# Substitutions in a nanobody against (S)-2-haloacid dehalogenase 4A

The target is (S)-2-haloacid dehalogenase 4A from Micromonosporaceae.

Target sequence: MPRPVIFDLFHTLVPGGDPERDRVVGEMALMVGVEPAALVDAYHATWRDRMTGWDAAETVSILARRLGGTPTEEQVTRAAAHRRELARRLLSGVPPETVAMLDALRADGHPIGLVSNATAETAEAWPSTDLARRFDVAVFSSDVGLAKPDPAIYRLAAERLGVTPADCVFVGDGADGELAGAAAVGMTVVRTTEHNDSDPAWVGRALTALGELPALLREPISG

Starting nanobody, numbered sequentially along the chain: EVQLVESGGRLVRTGGSLRLSCAASGSLKNIRRFGWFRQAPGKEREVVALIFLITDFTWHADFVKGRFTISRDNAKNTVYLQMNSLKPEDTAVYYCAARKPGSSEKYWGQGTQVTVSS

Computed backbone of the complex, before any changes:
């Protein structure tokens, strides 16, 4: 059986969009009547809560109140919609070469999974994307309350694919200690530097272009 | 369609305890998170506590941490909020909510009134 392949999402399959995320949060701050730089800082400081617990509206409400604001339900709804539109935008416009790579893996019979540390609005946007059609399983931290590098999220993805972690190849840029987390559960790790390089000290297989991945996986395993 | 029915809200004295229940029914297989929210008179609704069904991970708001505990009973499809050391500022209508993966929508119950007297 062709080896299952599990991908990280942002900085791996699509660009991260980090400057645009900060700009949109600044605009949301104006919608709810709080200081833009303060809300941007609060968003950065609460990544774990946002990727494992809070949805878009809850995040706006909690953080605006922590900053001394009293946003109305209408203001929260409008700001949350602004953030959800960003999530849809960041998942659109996938490079054609990324799609071709996934199609080649599927043609070769590889089961394909996703494990993403991501907010609820990203998980919400995912099913309507072209990318989602290429995946057998997608696990988002915001849907399960687990995050990389916790072994449990990798094991959950493997379980949902019907495979063991030792049979899996994990592909990511290294954010959130994800490469070490995958290795710790027995996955083969391939680091990508195509969009970003979040773990440059990682010792092991790396690709500068994901388009190389199907050919890499067709090669016989030496050792 | 998911239906949520809260119960257990009543009048209690400051320092007292109360357990709220949320009975869930309907198409539950895709529901992966429940939460308790509250709305005090003249204020916006705020999140109190969250629980994830797959992992049993819980989160509690700072203003209730150490006093309130969210839990669940899978056999009864019921989510609980144990409320200890109650204060007058805990007076609110308490709502149970459910969220399915990949959706911005929540299913809400009708709410249950908790009143904490001095």

Every structure and binding outcome here comes from prediction, not measurement.

## Round 1: F to M at position 34

Problem: Which binds more strongly, the starting design or this CDR1 variant?

Solution: The starting design is predicted to, and remains the incumbent, or best so far. Binder F34 has no steady target contact, yet with methionine no reliable complex emerges. Contacts do not explain this; the ring may support the nanobody's fold.

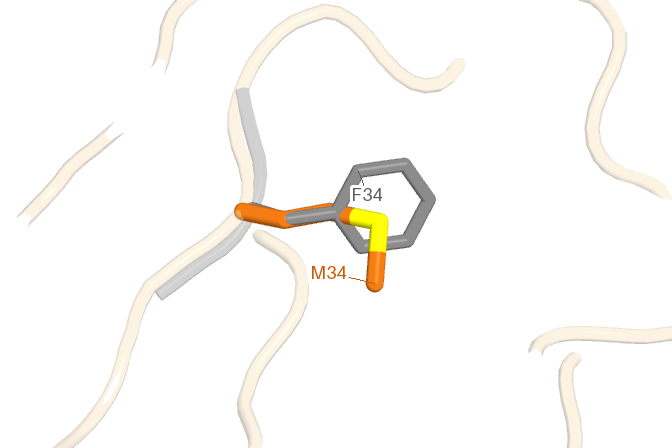
F to M at position 34, with the old side chain gray and the new orange; target residues, otherwise blue, are too distant to appear. Throughout, dashed lines are the polar contacts of just the one model drawn; the text counts only contacts that most of the models share.

## Round 2: R to S at position 33

Problem: Does serine here in CDR1 hold the target more firmly?

Solution: No, less firmly, by prediction. Binder R33 forms a salt bridge with target E58 and hydrogen-bonds to the backbone of target G53. Serine probably lacks the charge and reach for these, and the variant's placement is uncertain.

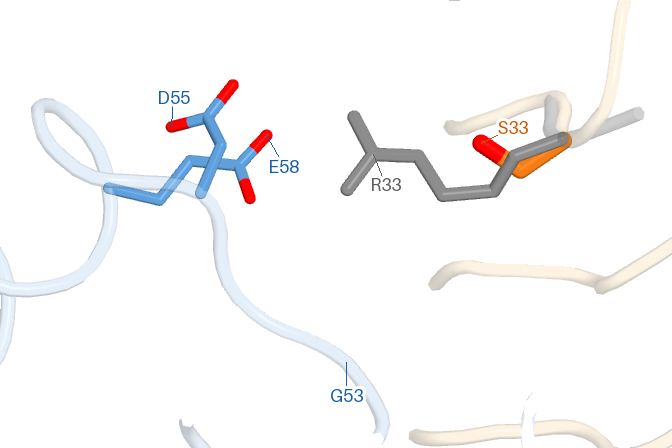
R to S at position 33, overlaid on the earlier pose, with target G53, D55 and E58.

## Round 3: S to L at position 104

Problem: Is this CDR3 substitution positive, negative or null for affinity?

Solution: Null, by prediction, so serine stays. Both residues touch target R84 and hydrogen-bond through their backbone to target E124. Leucine adds packing against target A120, E121 and E124, but a greasy group may gain little on so charged a patch.

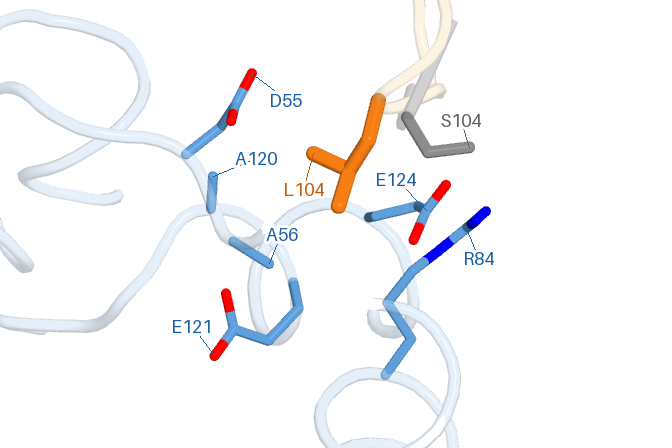
S to L at position 104, with target R84, A120, E121 and E124.

## Round 4: S to T at position 104

Problem: With threonine instead, is binding increased, decreased or unchanged?

Solution: Predicted binding is decreased. Serine sits against target R84 and E124, whereas the variant finds no dependable fit. Since the larger leucine is tolerated, branching next to the backbone is a likelier cause than size.

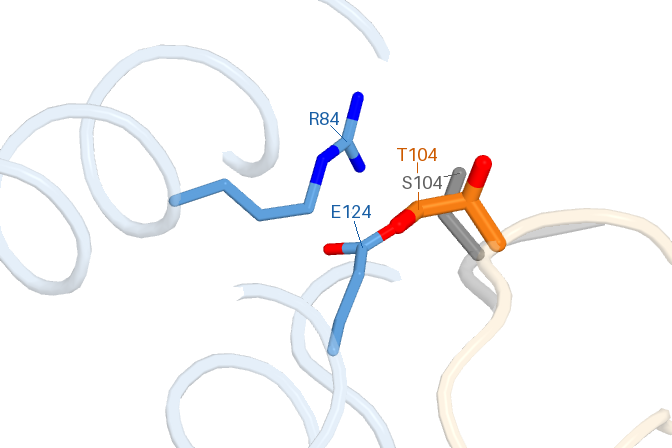
S to T at position 104, with target R84 and E124.

## Round 5: R to Q at position 33

Problem: What is the verdict on glutamine in CDR1?

Solution: Detrimental to predicted binding, with no convincing complex. Glutamine can donate a hydrogen bond, as arginine does to target G53, but cannot form the salt bridge with target E58. Together with serine's result, this suggests the charge matters.

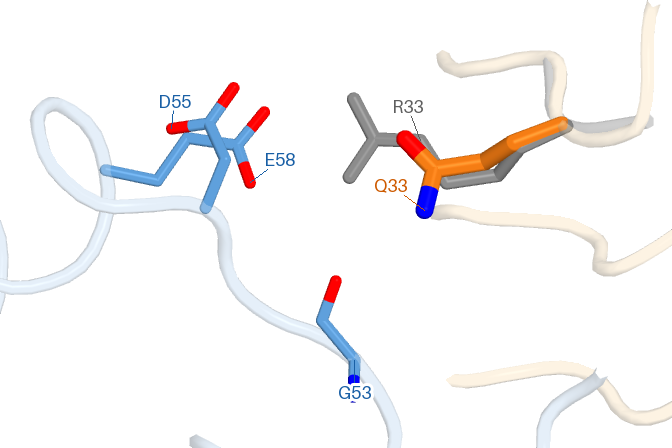
R to Q at position 33, overlaid on the earlier pose, with target G53, D55 and E58.

## Round 6: G to Y at position 102

Problem: Should this CDR3 substitution go into affinity maturation?

Solution: Yes; it boosts predicted binding and joins the incumbent. Glycine only grazes target E124 and D143, while tyrosine rests against target A123, P127 and F140. Its ring plausibly covers a nonpolar patch that glycine cannot reach.

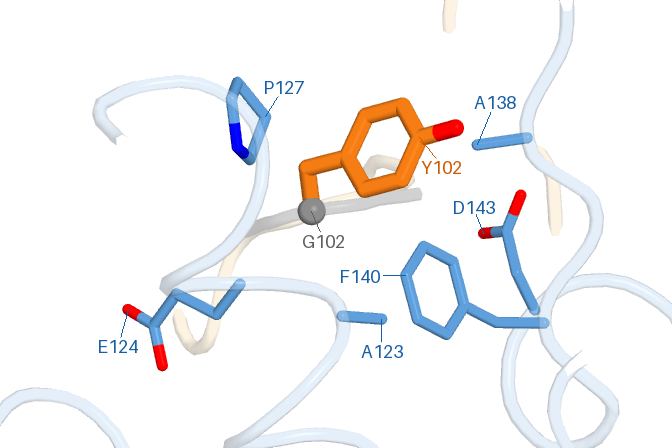
G to Y at position 102, with target A123, P127 and F140.

## Round 7: S to R at position 104

Problem: Which binds more strongly, the arginine variant or the incumbent carrying Y102?

Solution: The incumbent, by a wide predicted margin. Its S104 hydrogen-bonds to target E124. Arginine might seem a natural partner for that acid, but the variant cannot be placed reliably, perhaps because target R84 repels it.

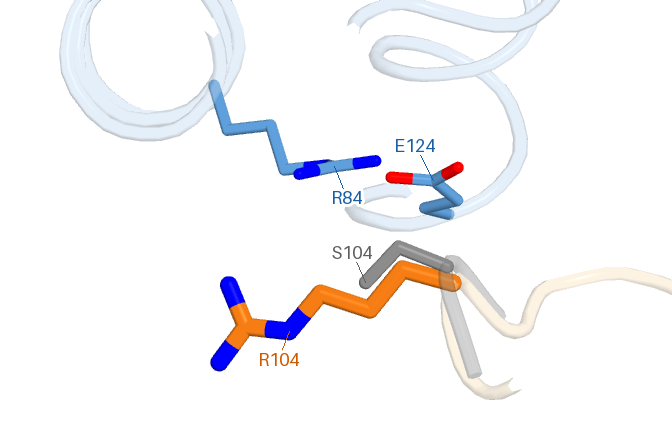
S to R at position 104, with target R84 and E124.

## Round 8: S to G at position 103

Problem: Does glycine here in CDR3 leave the target more firmly bound?

Solution: No, far less firmly in the prediction, with no settled binding mode. Serine only brushes target E124, so contacts do not explain the loss. Glycine may make the loop too flexible.

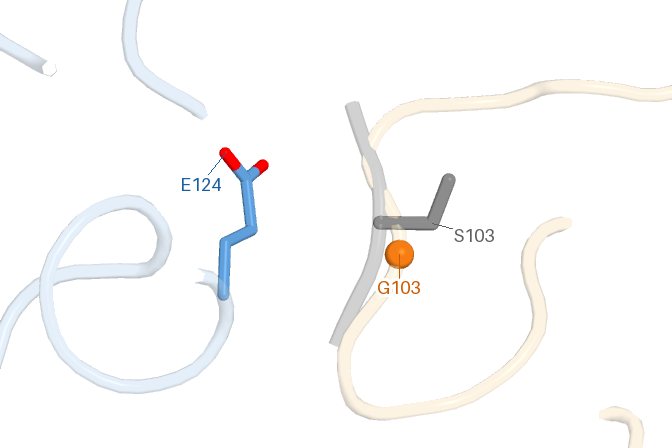
S to G at position 103, with target E124.

## Round 9: S to Y at position 104

Problem: Rate tyrosine here as positive, negative or null for affinity.

Solution: Negative, as computed. The incumbent's serine hydrogen-bonds to target E124, while the variant yields no trustworthy complex. A rigid ring may not fit where the more pliable leucine could.

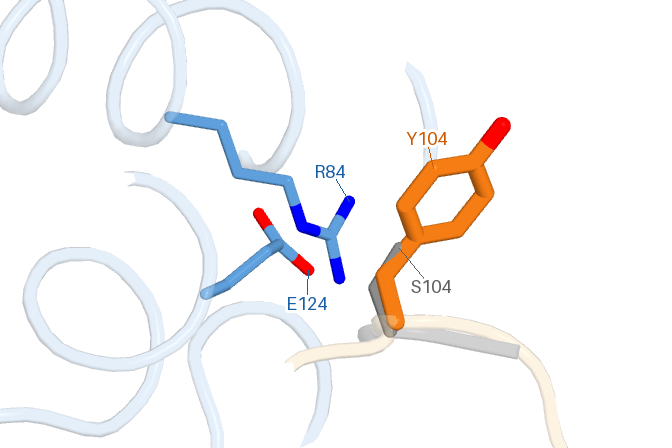
S to Y at position 104, with target R84 and E124.

## Round 10: W to L at position 59

Problem: Does this CDR2 substitution increase binding, decrease it or leave it unchanged?

Solution: Predicted binding decreases sharply. Tryptophan hydrogen-bonds to target D49 and lies against target W54 and I62. Leucine has neither the donor nor the broad ring, which may be why the variant's docking is uncertain.

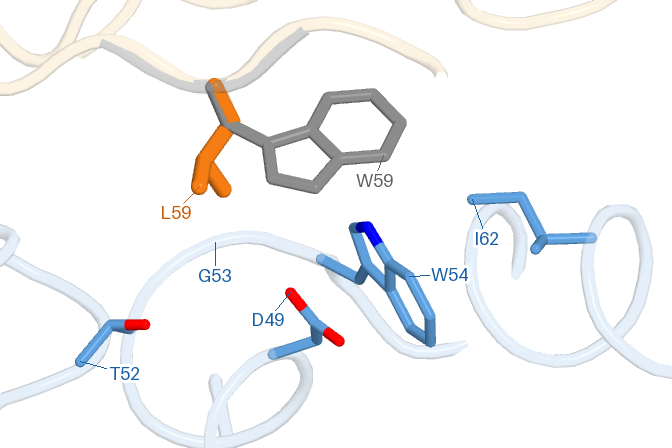
W to L at position 59, overlaid on the earlier pose, with target D49, W54 and I62.

## Round 11: W to Y at position 59

Problem: What is the verdict on tyrosine instead?

Solution: Detrimental in the prediction, so tryptophan stays. Tyrosine touches and hydrogen-bonds to target W54 but gives up target D49 and I62. Binder R45 also loses its salt bridge with target E73. A smaller aromatic seems only a partial replacement.

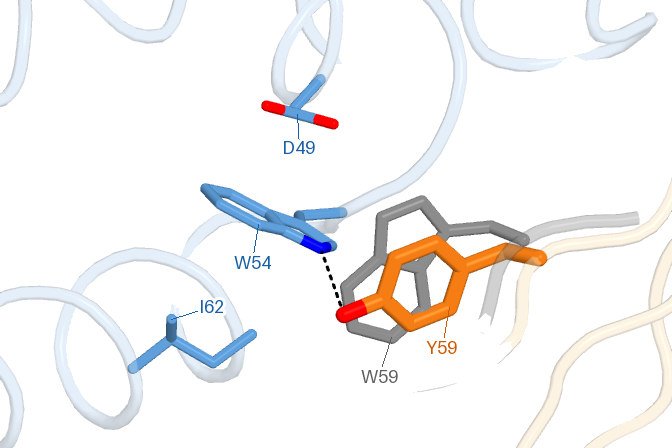
W to Y at position 59, with target D49, W54 and I62.

## Round 12: F to Q at position 52

Problem: Should this CDR2 substitution be carried forward?

Solution: Yes; modelled binding improves, making this the incumbent. Phenylalanine lies against target T52, G53 and D143 through G145. Glutamine still touches target V144 and adds a hydrogen bond to the backbone of target D143, while binder L50 gains contact with target E58. These loops seem to reward a polar partner for their backbone.

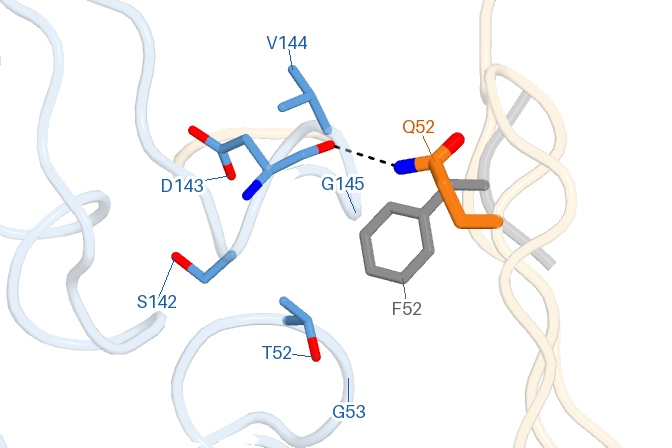
F to Q at position 52, with target T52, G53, D143, V144 and G145.

## Round 13: F to R at position 57

Problem: Rank this CDR2 variant against the incumbent: which binds more strongly?

Solution: The variant is predicted to be far stronger and takes over. Phenylalanine's packing against target T52 and G53 gives way to a hydrogen bond with T52. Binder Q52 gains target G145, and binder S104 shifts its packing from target R84 to D55. A polar group may suit this spot, though these modest changes hardly explain so large a gain.

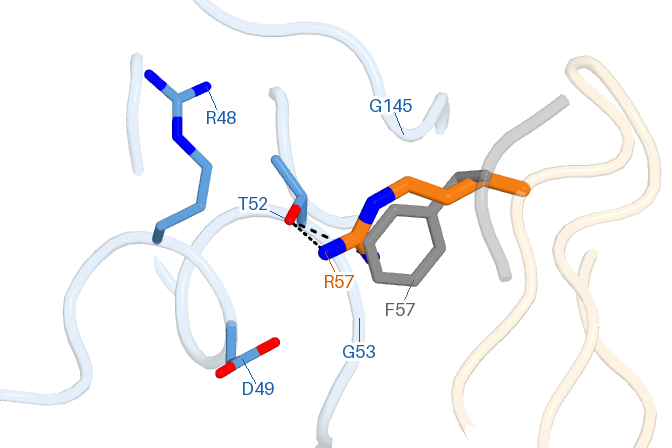
F to R at position 57, with target D49, T52 and G53.

## Round 14: I to L at position 54

Problem: Is the target held more firmly with leucine here in CDR2?

Solution: No, about as firmly by prediction, so isoleucine stays. Despite some contact shifts elsewhere, both isomers lean on target V144, which apparently accepts either shape.

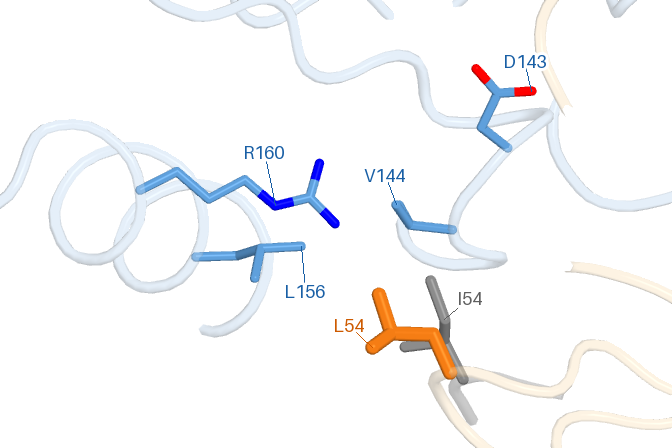
I to L at position 54, with target D143, V144, L156 and R160.

## Round 15: T to S at position 55

Problem: Is this CDR2 substitution positive, negative or null for affinity?

Solution: Positive, as modelled, and it joins the incumbent. Serine keeps threonine's packing against target G145 and L146, hydrogen-bonds to the backbone of target V144 and G145, and pairs backbone to backbone with V144. Binder R57, P101 and Y102 also gain packing, while S104 loses some. Dropping the methyl group may let the loops settle closer.

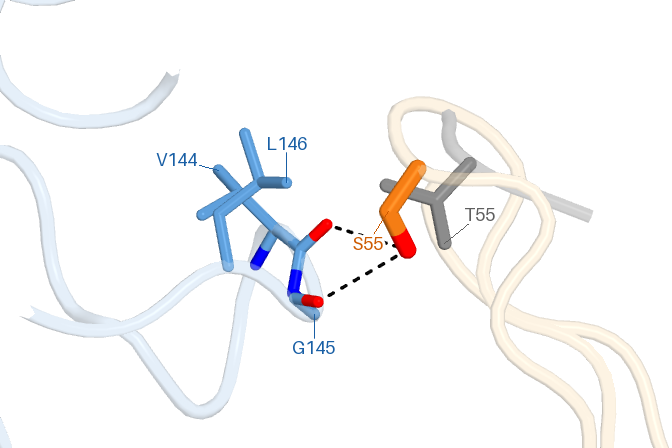
T to S at position 55, with target V144, G145 and L146.

## Round 16: L to W at position 50

Problem: Classify binding after this CDR2 substitution as increased, decreased or unchanged.

Solution: Decreased, by prediction, so leucine stays. Leucine touches target W54, and tryptophan reaches target G53 as well. Target D143 gains a salt bridge with binder R32 but loses binder R99 and P101, and binder Y102 leaves target W126. The added bulk may displace CDR3.

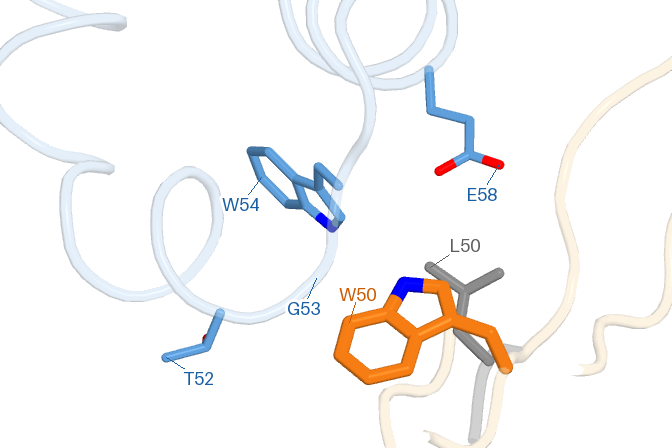
L to W at position 50, with target G53, W54 and E58.

## What this target wants from a binder

The best design combines G to Y at position 102, F to Q at position 52, F to R at position 57 and T to S at position 55. It is predicted to bind far better than the start, with a confidently modelled interface.

Final sequence: EVQLVESGGRLVRTGGSLRLSCAASGSLKNIRRFGWFRQAPGKEREVVALIQLISDRTWHADFVKGRFTISRDNAKNTVYLQMNSLKPEDTAVYYCAARKPYSSEKYWGQGTQVTVSS

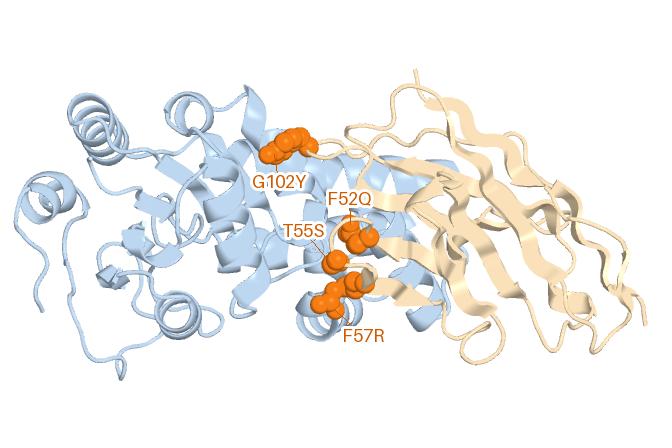
The final complex, with the target pale blue, the binder pale orange and the substituted side chains as orange spheres.

The predictions favor polar CDR2 side chains against the target's loops: glutamine at 52 and a small serine at 55 for backbone hydrogen bonds, and arginine at 57 beside target T52. They favor large aromatics on nonpolar patches, with binder W59 against target W54 and I62, and binder Y102 against target A123, W126, P127 and F140.

Binder R33 appears to need its positive charge opposite target E58. Other modelled salt bridges, untested by substitution, join binder R45, E46, D62 and R99 to target E73, R65, R66 and D143 respectively, and binder K106 to target D55 and E58.

On the binder, the predictions disfavor serine or glutamine at 33, methionine at 34, tryptophan at 50, leucine or tyrosine at 59, glycine at 103, and threonine, arginine or tyrosine at 104. Leucine at 54 or 104 is tolerated but brings no predicted gain.